Biochemist: The site on this gamma-glutamylcyclotransferase AIG2-like domain-containing protein from Allomuricauda is mostly helical, with acidic side chains mixed among aromatic and aliphatic ones. How can an antibody Fv cover the greasy parts without leaving those carboxylates short of partners?

The target sequence is: MKCTQHYFCYSDLQTNERQLQVLGRKITGKKDILKGFKLVEKQGFDAPFAVQSNNPVHKLEGTLYNISFVDLFHLDEYEEQFKTTRIKAELRSGLMAWVYIDSLN

The starting Fv is: VH: EVKLVESGEGLVKPGGSLKLSCAASGFTFSKKAMSWVRQTPEKRLDWVAYILGRVDFAYYADTVKGRFTISRDNARNTLYLQMSSLKSEDTAMYYCTRDRWLDYSRIMDVWGTGTTVTVSS VL: DIVMTQSQKFMSTSVGDRVSVTCKASQNVYNFLAWYQQKSGQSPKVVIYSASYRFSGVPDRFTGSGSGTDFTLTISNVQSEDLAEYFCHQQFLFPSTFGGGTKLEIK

The predicted pose of the binder on its target:
Amino acid sequence: MKCTQHYFCYSDLQTNERQLQVLGRKITGKKDILKGFKLVEKQGFDAPFAVQSNNPVHKLEGTLYNISFVDLFHLDEYEEQFKTTRIKAELRSGLMAWVYIDSLN
Amino acid sequence: EVKLVESGEGLVKPGGSLKLSCAASGFTFSKKAMSWVRQTPEKRLDWVAYILGRVDFAYYADTVKGRFTISRDNARNTLYLQMSSLKSEDTAMYYCTRDRWLDYSRIMDVWGTGTTVTVSS
Amino acid sequence: DIVMTQSQKFMSTSVGDRVSVTCKASQNVYNFLAWYQQKSGQSPKVVIYSASYRFSGVPDRFTGSGSGTDFTLTISNVQSEDLAEYFCHQQFLFPSTFGGGTKLEIK
């Protein structure tokens, strides 16, 4: 399957173990930055979630990956446990990438 | 109450076909991946097929590839297993399961009541 | 395919005792291992996931341990209602695979 999708990860999907479990393989990415977002704590979850910020100095450090549509569908299944949603956002590099953010009620 | 109920039990001859259904209630079906798991008369549990929640993308055990098709109708909250070219070794109790992520792990956290398929000459 | 082996098919114990059910994977599955309990005439139910986490409503006398290839389900203070068959299950890679089961008998 062709890897036509850009995915920006700021979370545990950056580890080999999680990549193997969720995607069935290890993937290689490149460091990048997502501006205009910050991490917030969400009750009932043990990891913070990205939300859009009104403060332009807020940023998230993470990794940009090239993935397939099938990979993206598997990420959607994985992210359901956190009730996140994905959006397209522009990275500091200028690339548009999928990013999972906290879903407002 | 989260609930899964299978139907479509049958006695078929080798080479025959049968379609199983699984009615889901008590959760947002369209967001949850599902599996079929069968239990042989010897009580062995064999995973059969898995389907993603948001798209009809599926995985199959090698023993059923090309013979079985998992599908879903999200508007009707129903999971299906179309079985063809049935063999005696397909004789089992068939369960549908909710096959989801919880706390960074995949689990089958809901199982249906089961429906019996018997393949006999 | 990852083969899950439960070397004991049957185990006999008494109320109040401690029993351990073992499961061995043919390759590393990290902690992506669950235990299912099946009572006679019923569907399987998950009791342990991620090797060691109890599912909601499961008594704390059930504990899971191990990682990688060697896993154990321990039932302390065994009760008569623990009469069941127990299966380990890996969901690290497709195809997901179950152990052959261990039937626990209570005297």
């Amino acid at each position: 399957m062709k890897c036509t999708q850009h995915y920006f990860c700021y979370s545990d999907l950056q580890t080999n173990e999680r990549q193997l479990q969720v995607l069935g393989r290890k993937i290689t990415g490149k460091k990048d930055i997502l501006k205009g977002f910050k991490l917030v704590e969400k009750q009932g979850f043990d990891a913070p979630f990205a939300v859009q910020s009104n403060n332009p100095v807020h940023k998230l450090e993470g990794t940009l990956y090239n993935i397939s549509f099938v990979d993206l569908f598997h990420l959607d299944e994985y992210e359901e446990q956190f009730k996140t949603t994905r959006i397209k956002a522009e990275l500091r590099s200028g690339l548009m990438a999928w990013v999972y953010i906290d879903s407002l009620n | 109450e989260v609930k899964l109920v299978e139907s479509g039990e049958g006695l078929v001859k080798p080479g025959g076909s049968l379609k199983l259904s699984c009615a889901a209630s008590g959760f947002t079906f369209s967001k949850k991946a599902m599996s079929w798991v069968r239990q042989t008369p010897e009580k062995r549990l064999d995973w059969v097929a898995y389907i993603l929640g948001r798209v009809d993308f599926a995985y199959y055990a090698d023993t059923v590839k090309g013979r079985f098709t998992i599908s879903r109708d999200n508007a009707r909250n129903t999971l299906y297993l179309q079985m063809s070219s049935l063999k005696s070794e397909d004789t089992a109790m068939y369960y549908c399961t909710r096959d989801r992520w919880l706390d960074y792990s995949r689990i089958m956290d809901v199982w249906g009541t089961g429906t019996t398929v018997t393949v006999s000459s | 395919d990852i083969v899950m082996t439960q070397s004991q098919k049957f185990m006999s114990t008494s109320v109040g005792d401690r029993v351990s059910v073992t499961c061995k994977a043919s390759q590393n599955v990290y902690n992506f291992l669950a235990w299912y309990q099946q009572k006679s005439g019923q569907s399987p139910k998950v009791v342990i996931y991620s090797a060691s986490y109890r599912f909601s409503g499961v008594p704390d006398r059930f504990t899971g341990s191990g990682s990688g290839t060697d896993f154990t389900l321990t039932i302390s203070n065994v009760q008569s209602e623990d009469l069941a068959e127990y299966f380990c299950h890996q969901q690290f890679l497709f195809p997901s695979t179950f152990g052959g089961g261990t039937k626990l008998e209570i005297k």

Structural biologist: Every structure and binding effect here comes from prediction, not from experiment. Numbering is sequential along each chain. Antibody residues carry HC or LC, for heavy or light chain, and unprefixed residues are the target's. Each trial is compared with the parent sequence, the best design up to that point.

Biochemist: What happens with HC F57→I and HC S105→F together?

Structural biologist: Predicted binding is sharply reduced. In CDR-H2, HC F57 rests against V70, while HC S105 in CDR-H3 only grazes Q21. The variant cannot be placed reliably on the target, so either the lost ring or the added bulk could be responsible.

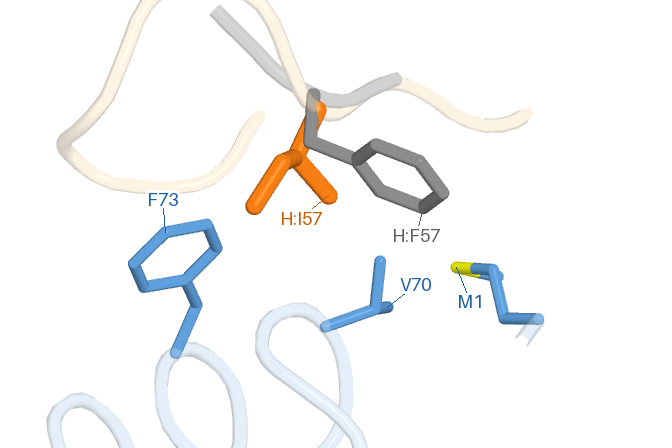
HC F57→I near target M1, V70 and F73, with the old side chain gray, the new one orange and target residues blue. The close-ups each come from a single predicted structure, whose polar contacts are dashed; the text goes by what most predictions agree on, which may be fewer bonds.

Biochemist: And LC S96→Q, in CDR-L3?

Structural biologist: Predicted binding is essentially unchanged. Neither serine nor the longer glutamine makes a lasting contact with the target, so the parent sequence stays.

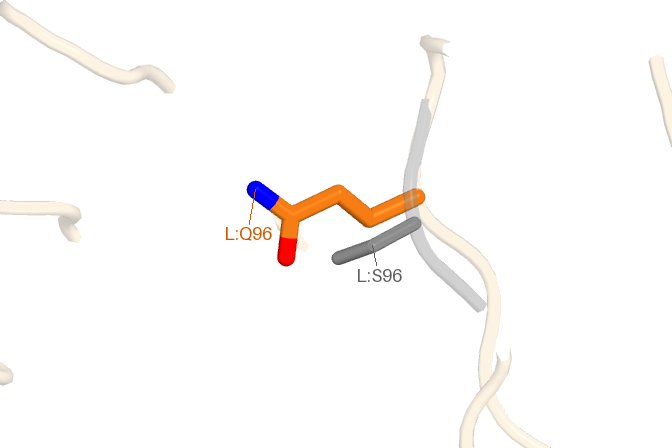
LC S96→Q, with no target residue near enough to draw.

Biochemist: What does HC V55→I do in CDR-H2?

Structural biologist: It is computed to be favorable and enters the parent sequence. Both side chains lie against F73, and isoleucine's extra carbon probably covers that ring better. HC R54 now also meets F73 and the HC Y104 backbone gains a hydrogen bond to Q21, though HC K31 loses touch with E80.

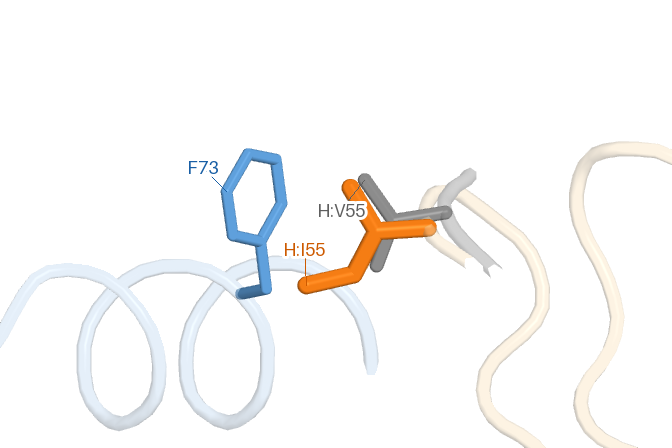
HC V55→I beside target F73.

Biochemist: How about HC G53→R with HC Y104→T?

Structural biologist: That pair is far inferior by the score. In the parent sequence, the HC G53 backbone hydrogen-bonds to E77. HC Y104 lies against R18, D46 and F82, hydrogen-bonds to D46, and uses its backbone to bond with R18, Q21 and Q81. The variant has no dependable binding mode; crowding by arginine and loss of the ring are both plausible causes.

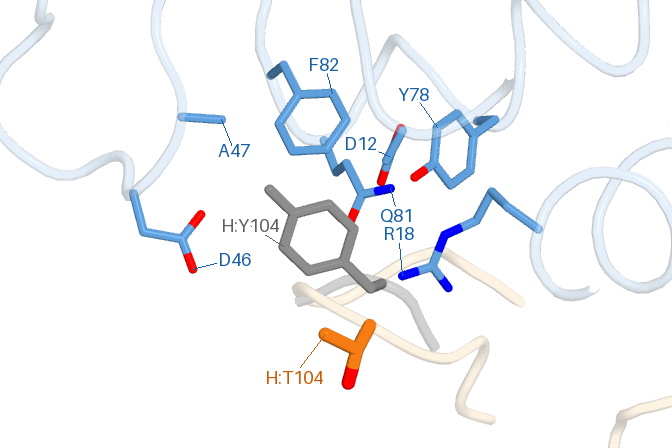
HC Y104→T among target D12, R18, D46, Y78, Q81 and F82.

Biochemist: What about HC L52→M with HC G53→I?

Structural biologist: These are predicted to diminish binding greatly. HC L52 sits against H74 and E77, next to the glycine's backbone bond, and the variant's placement becomes uncertain. A branched side chain may not fit where glycine sits, but methionine could share the blame.

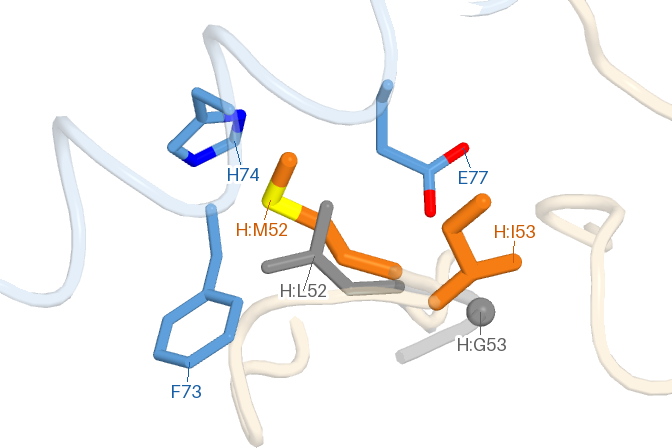
HC L52→M and HC G53→I near target F73, H74 and E77.

Biochemist: Does HC L102→I matter, in CDR-H3?

Structural biologist: It is computed to be about neutral and is not kept. Either isomer just brushes Q81. HC D103 comes close to the like-charged D46, and the HC Y104 backbone bond to Q21 disappears, with little net effect.

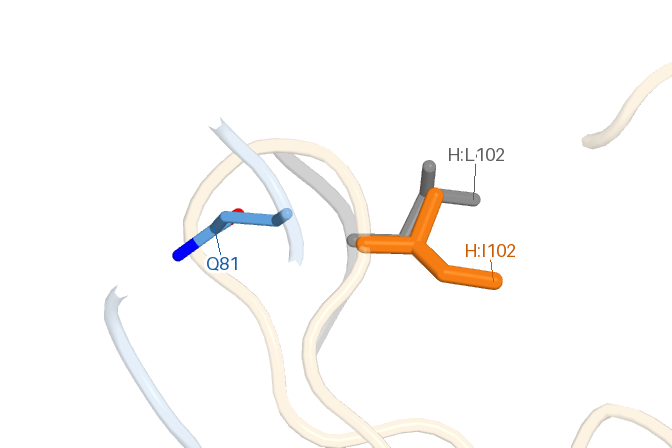
HC L102→I beside target Q81.

Biochemist: Take HC A33→V with HC Y50→L.

Structural biologist: The combination is computed to be strongly unfavorable. In CDR-H1, the HC A33 backbone hydrogen-bonds to E77; valine trades that bond for contact with F73 and E77. HC L50 lacks the tyrosine's faint contact with H74. HC L52 also leaves E77 and HC Y104 leaves D46, which suggests a wider disturbance from one mutation or both.

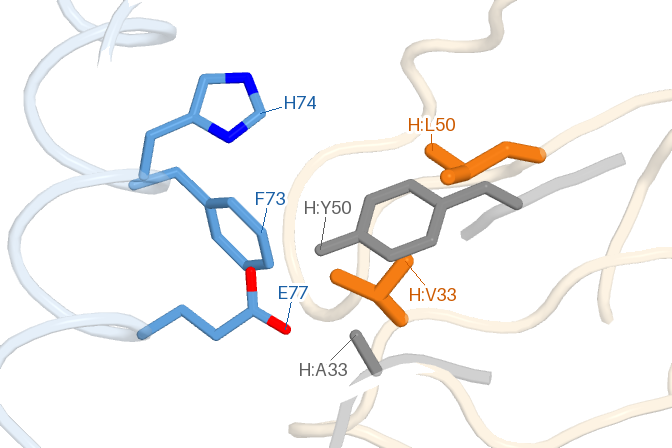
HC A33→V and HC Y50→L near target F73, H74 and E77.

Biochemist: And HC F57→T with LC Q91→N?

Structural biologist: Predicted binding is heavily reduced. HC F57 covers M1 and V70 in the parent sequence, whereas LC Q91 in CDR-L3 hardly reaches Q21. No trustworthy complex emerges. Threonine may be too small for that nonpolar patch, though this trial does not isolate it.

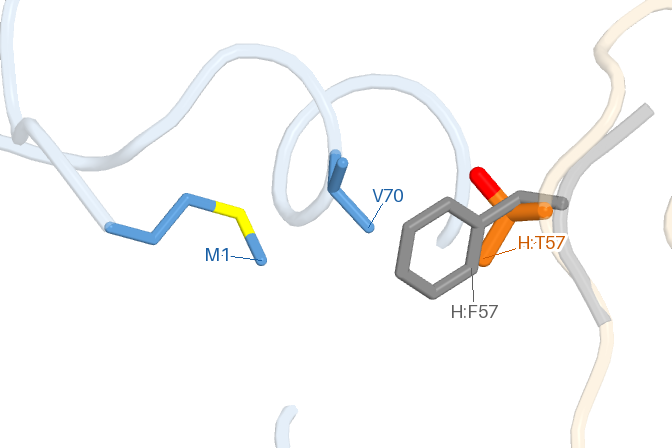
HC F57→T near target M1 and V70.

Biochemist: What comes of HC R54→K with HC F57→Y?

Structural biologist: Together they are predicted to boost binding, and both join the parent sequence. Lysine keeps the arginine's contacts with F73 and D76, but the salt bridge moves from E80 to D76. Tyrosine still rests on V70, though no longer on M1. The shorter cation may suit D76 while the ring preserves the cover on V70, but the credit cannot be divided.

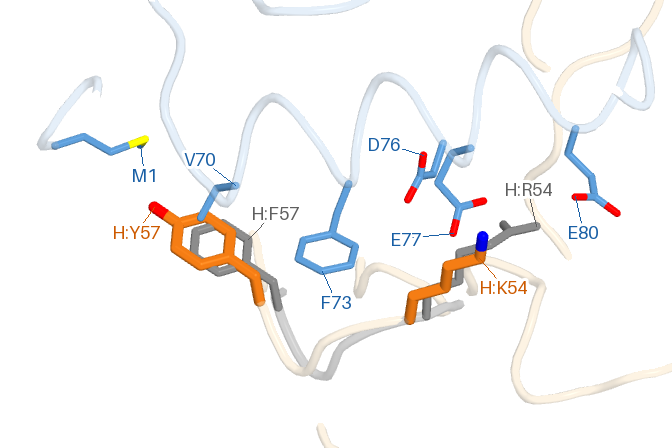
HC R54→K and HC F57→Y near target V70, F73, D76 and E80.

Biochemist: What is the effect of HC W101→T, in CDR-H3?

Structural biologist: It is predicted to diminish binding severely. The tryptophan spans Q21, V22, E77, Y78 and Q81, and with threonine there is no convincing docked arrangement. Since this is a lone mutation, the broad indole looks like an anchor that a small side chain cannot replace.

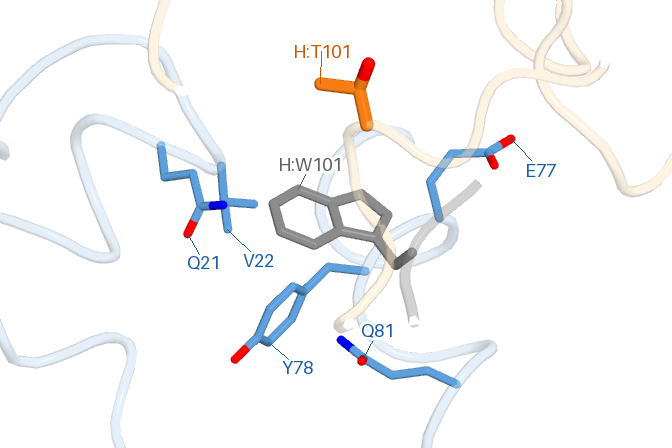
HC W101→T among target Q21, V22, E77, Y78 and Q81.

Biochemist: How do HC L102→Q and HC Y104→A fare?

Structural biologist: The variant is much inferior by the score. Glutamine skims Q81 just as leucine does. Alanine retains backbone bonds to R18 and Q81, but loses the one to Q21 and the ring's contacts with D12, R18 and F82. HC K54 also stops pressing against D76. The missing ring is the likelier cause, although the mutations come together.

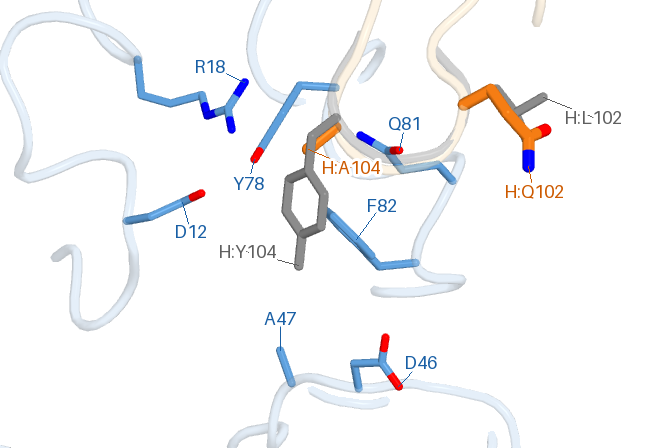
HC Y104→A and HC L102→Q near target D12, R18, Q81 and F82.

Biochemist: Consider HC G53→K with HC K54→R.

Structural biologist: Predicted binding is reduced. The new HC K53 keeps the backbone bond to E77, leans on that residue and forms a salt bridge with E80. However, HC R54 holds no stable target contact, giving up F73 and D76, and HC A33 loses its bond to E77. The new ion pair apparently does not repay those losses.

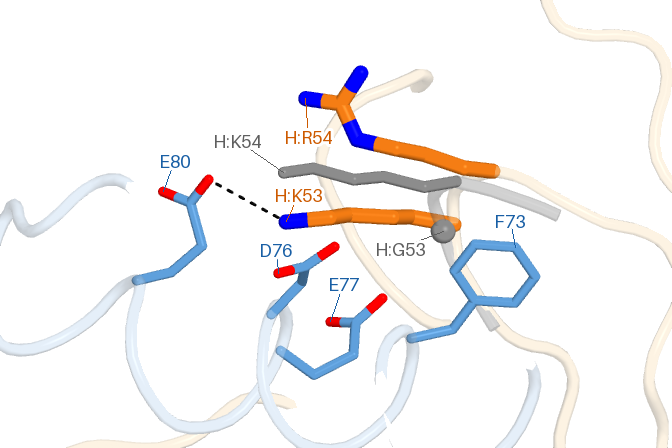
HC G53→K and HC K54→R near target F73, D76, E77 and E80.

Biochemist: What about HC W101→H with LC F32→Y?

Structural biologist: This is computed to be highly unfavorable. The parent sequence has the indole across its broad patch and LC F32, in CDR-L1, against R18 and Q21; the variant's position is unresolved. Given the threonine result, histidine is probably too small, but the added light-chain hydroxyl may contribute.

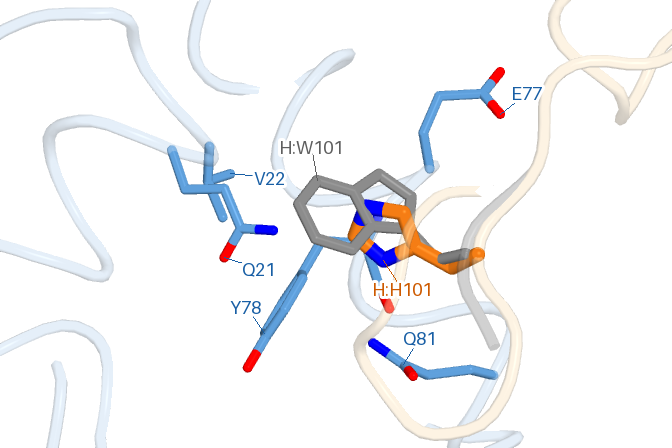
HC W101→H among target Q21, V22, E77, Y78 and Q81.

Biochemist: And HC L52→F with HC L102→P?

Structural biologist: By the score, that variant is far inferior. Leucine's fit against H74 and E77 and the light touch of HC L102 on Q81 give way to a complex too uncertain to interpret. Phenylalanine might crowd the helix, or proline might bend the loop between HC W101 and HC Y104.

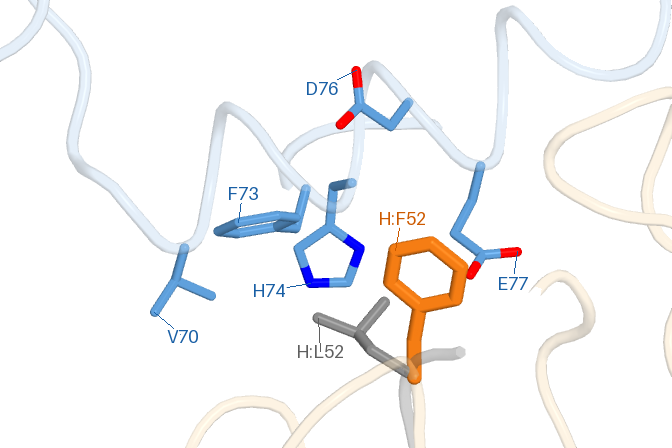
HC L52→F near target F73, H74 and E77.

Biochemist: What does HC Y104→H do by itself?

Structural biologist: It is predicted to diminish binding. Histidine preserves the backbone bonds to R18, Q21 and Q81, still lies against R18 and F82, and hydrogen-bonds to D12, R18, D46 and Y78. Those polar bonds evidently do not compensate, perhaps because the larger tyrosine fills the space better. That would also fit the threonine and alanine variants.

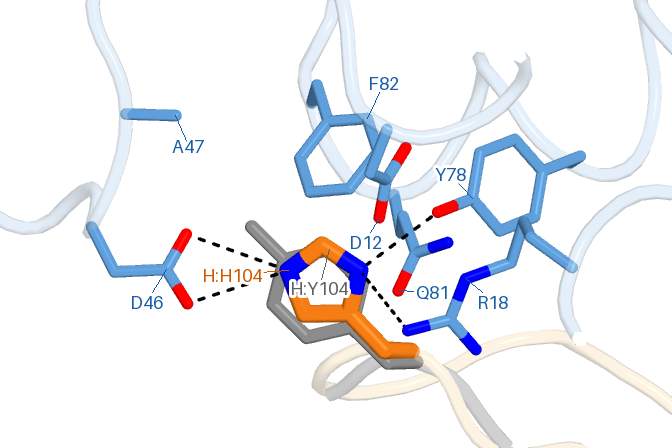
HC Y104→H among target D12, R18, D46, Y78 and F82.

Biochemist: How about HC Y59→I, in CDR-H2?

Structural biologist: Predicted binding is about unchanged, and tyrosine stays. It hydrogen-bonds to H74 and rests against it, while isoleucine makes only glancing contact. That interaction seems to contribute little overall.

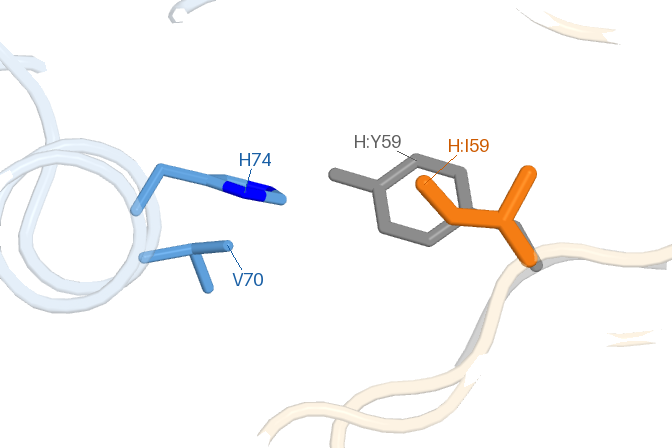
HC Y59→I near target V70 and H74.

Biochemist: What happens with HC G53→S and LC F32→A?

Structural biologist: Predicted binding is improved, and both mutations are kept. Serine retains the backbone bond to E77 and adds a side-chain hydrogen bond, a natural role for a small hydroxyl beside a carboxylate. HC A33 loses its own bond to E77. LC A32 gives up the ring's contact with R18 and scarcely reaches Q21. Serine offers the readier explanation, but neither mutation is tested alone.

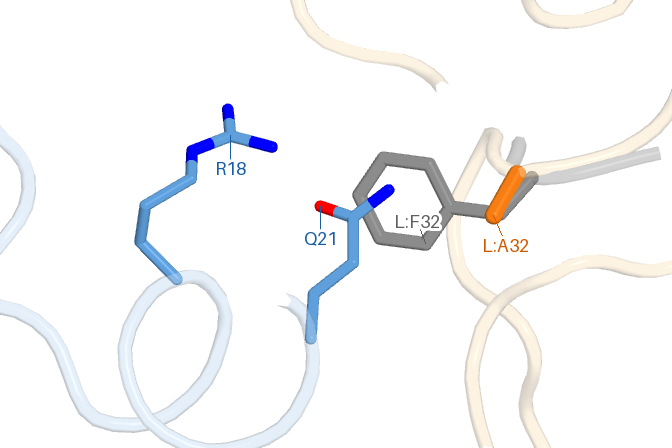
LC F32→A near target R18 and Q21.

Biochemist: Which design is best overall?

Structural biologist: This last one, carrying HC G53→S, HC R54→K, HC V55→I, HC F57→Y and LC F32→A. It is far superior to the start by the score, and its interface is predicted with confidence.

Its sequence is: VH: EVKLVESGEGLVKPGGSLKLSCAASGFTFSKKAMSWVRQTPEKRLDWVAYILSKIDYAYYADTVKGRFTISRDNARNTLYLQMSSLKSEDTAMYYCTRDRWLDYSRIMDVWGTGTTVTVSS VL: DIVMTQSQKFMSTSVGDRVSVTCKASQNVYNALAWYQQKSGQSPKVVIYSASYRFSGVPDRFTGSGSGTDFTLTISNVQSEDLAEYFCHQQFLFPSTFGGGTKLEIK

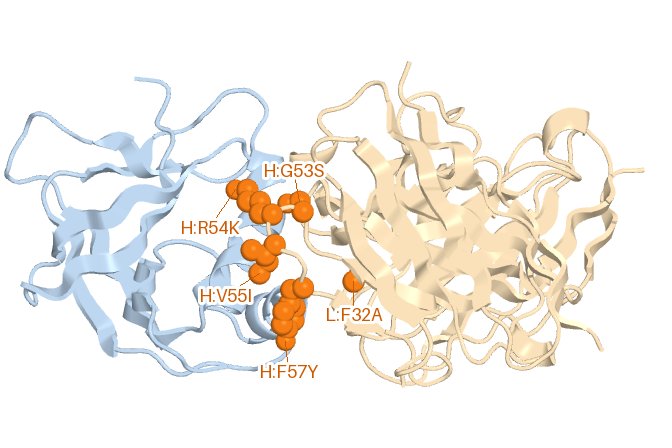
The final complex, with the target pale blue, the binder pale orange and side chains that differ from the start as orange spheres.

Biochemist: So what does this target want from a binder?

Structural biologist: The predictions favor large aromatics in CDR-H3: HC W101 across Q21, V22, E77, Y78 and Q81, and HC Y104 against R18, Y78 and F82, with a hydrogen bond to D46. In CDR-H2 they favor alternating nonpolar and polar partners: HC L52 on H74 and E77, a small hydrogen-bonding HC S53 at E77, a cationic HC K54 at D76, an aliphatic HC I55 on F73 and an aromatic HC Y57 over V70. Of these CDR-H2 preferences, only isoleucine rests on a single mutation.

Around that core, HC K32 pairs with E80, LC Y30 meets E17, and LC F92 covers L20 and Q21. HC Y59 and LC S96 tolerate the replacements tried, HC L102 accepts isoleucine, and LC F32 can give way to alanine, at least alongside HC S53. Above all, the predictions argue against shrinking HC W101 or HC Y104, even in exchange for more hydrogen bonds. More tentatively, they discourage bulky side chains at HC position 53 and losing the ring at HC position 57.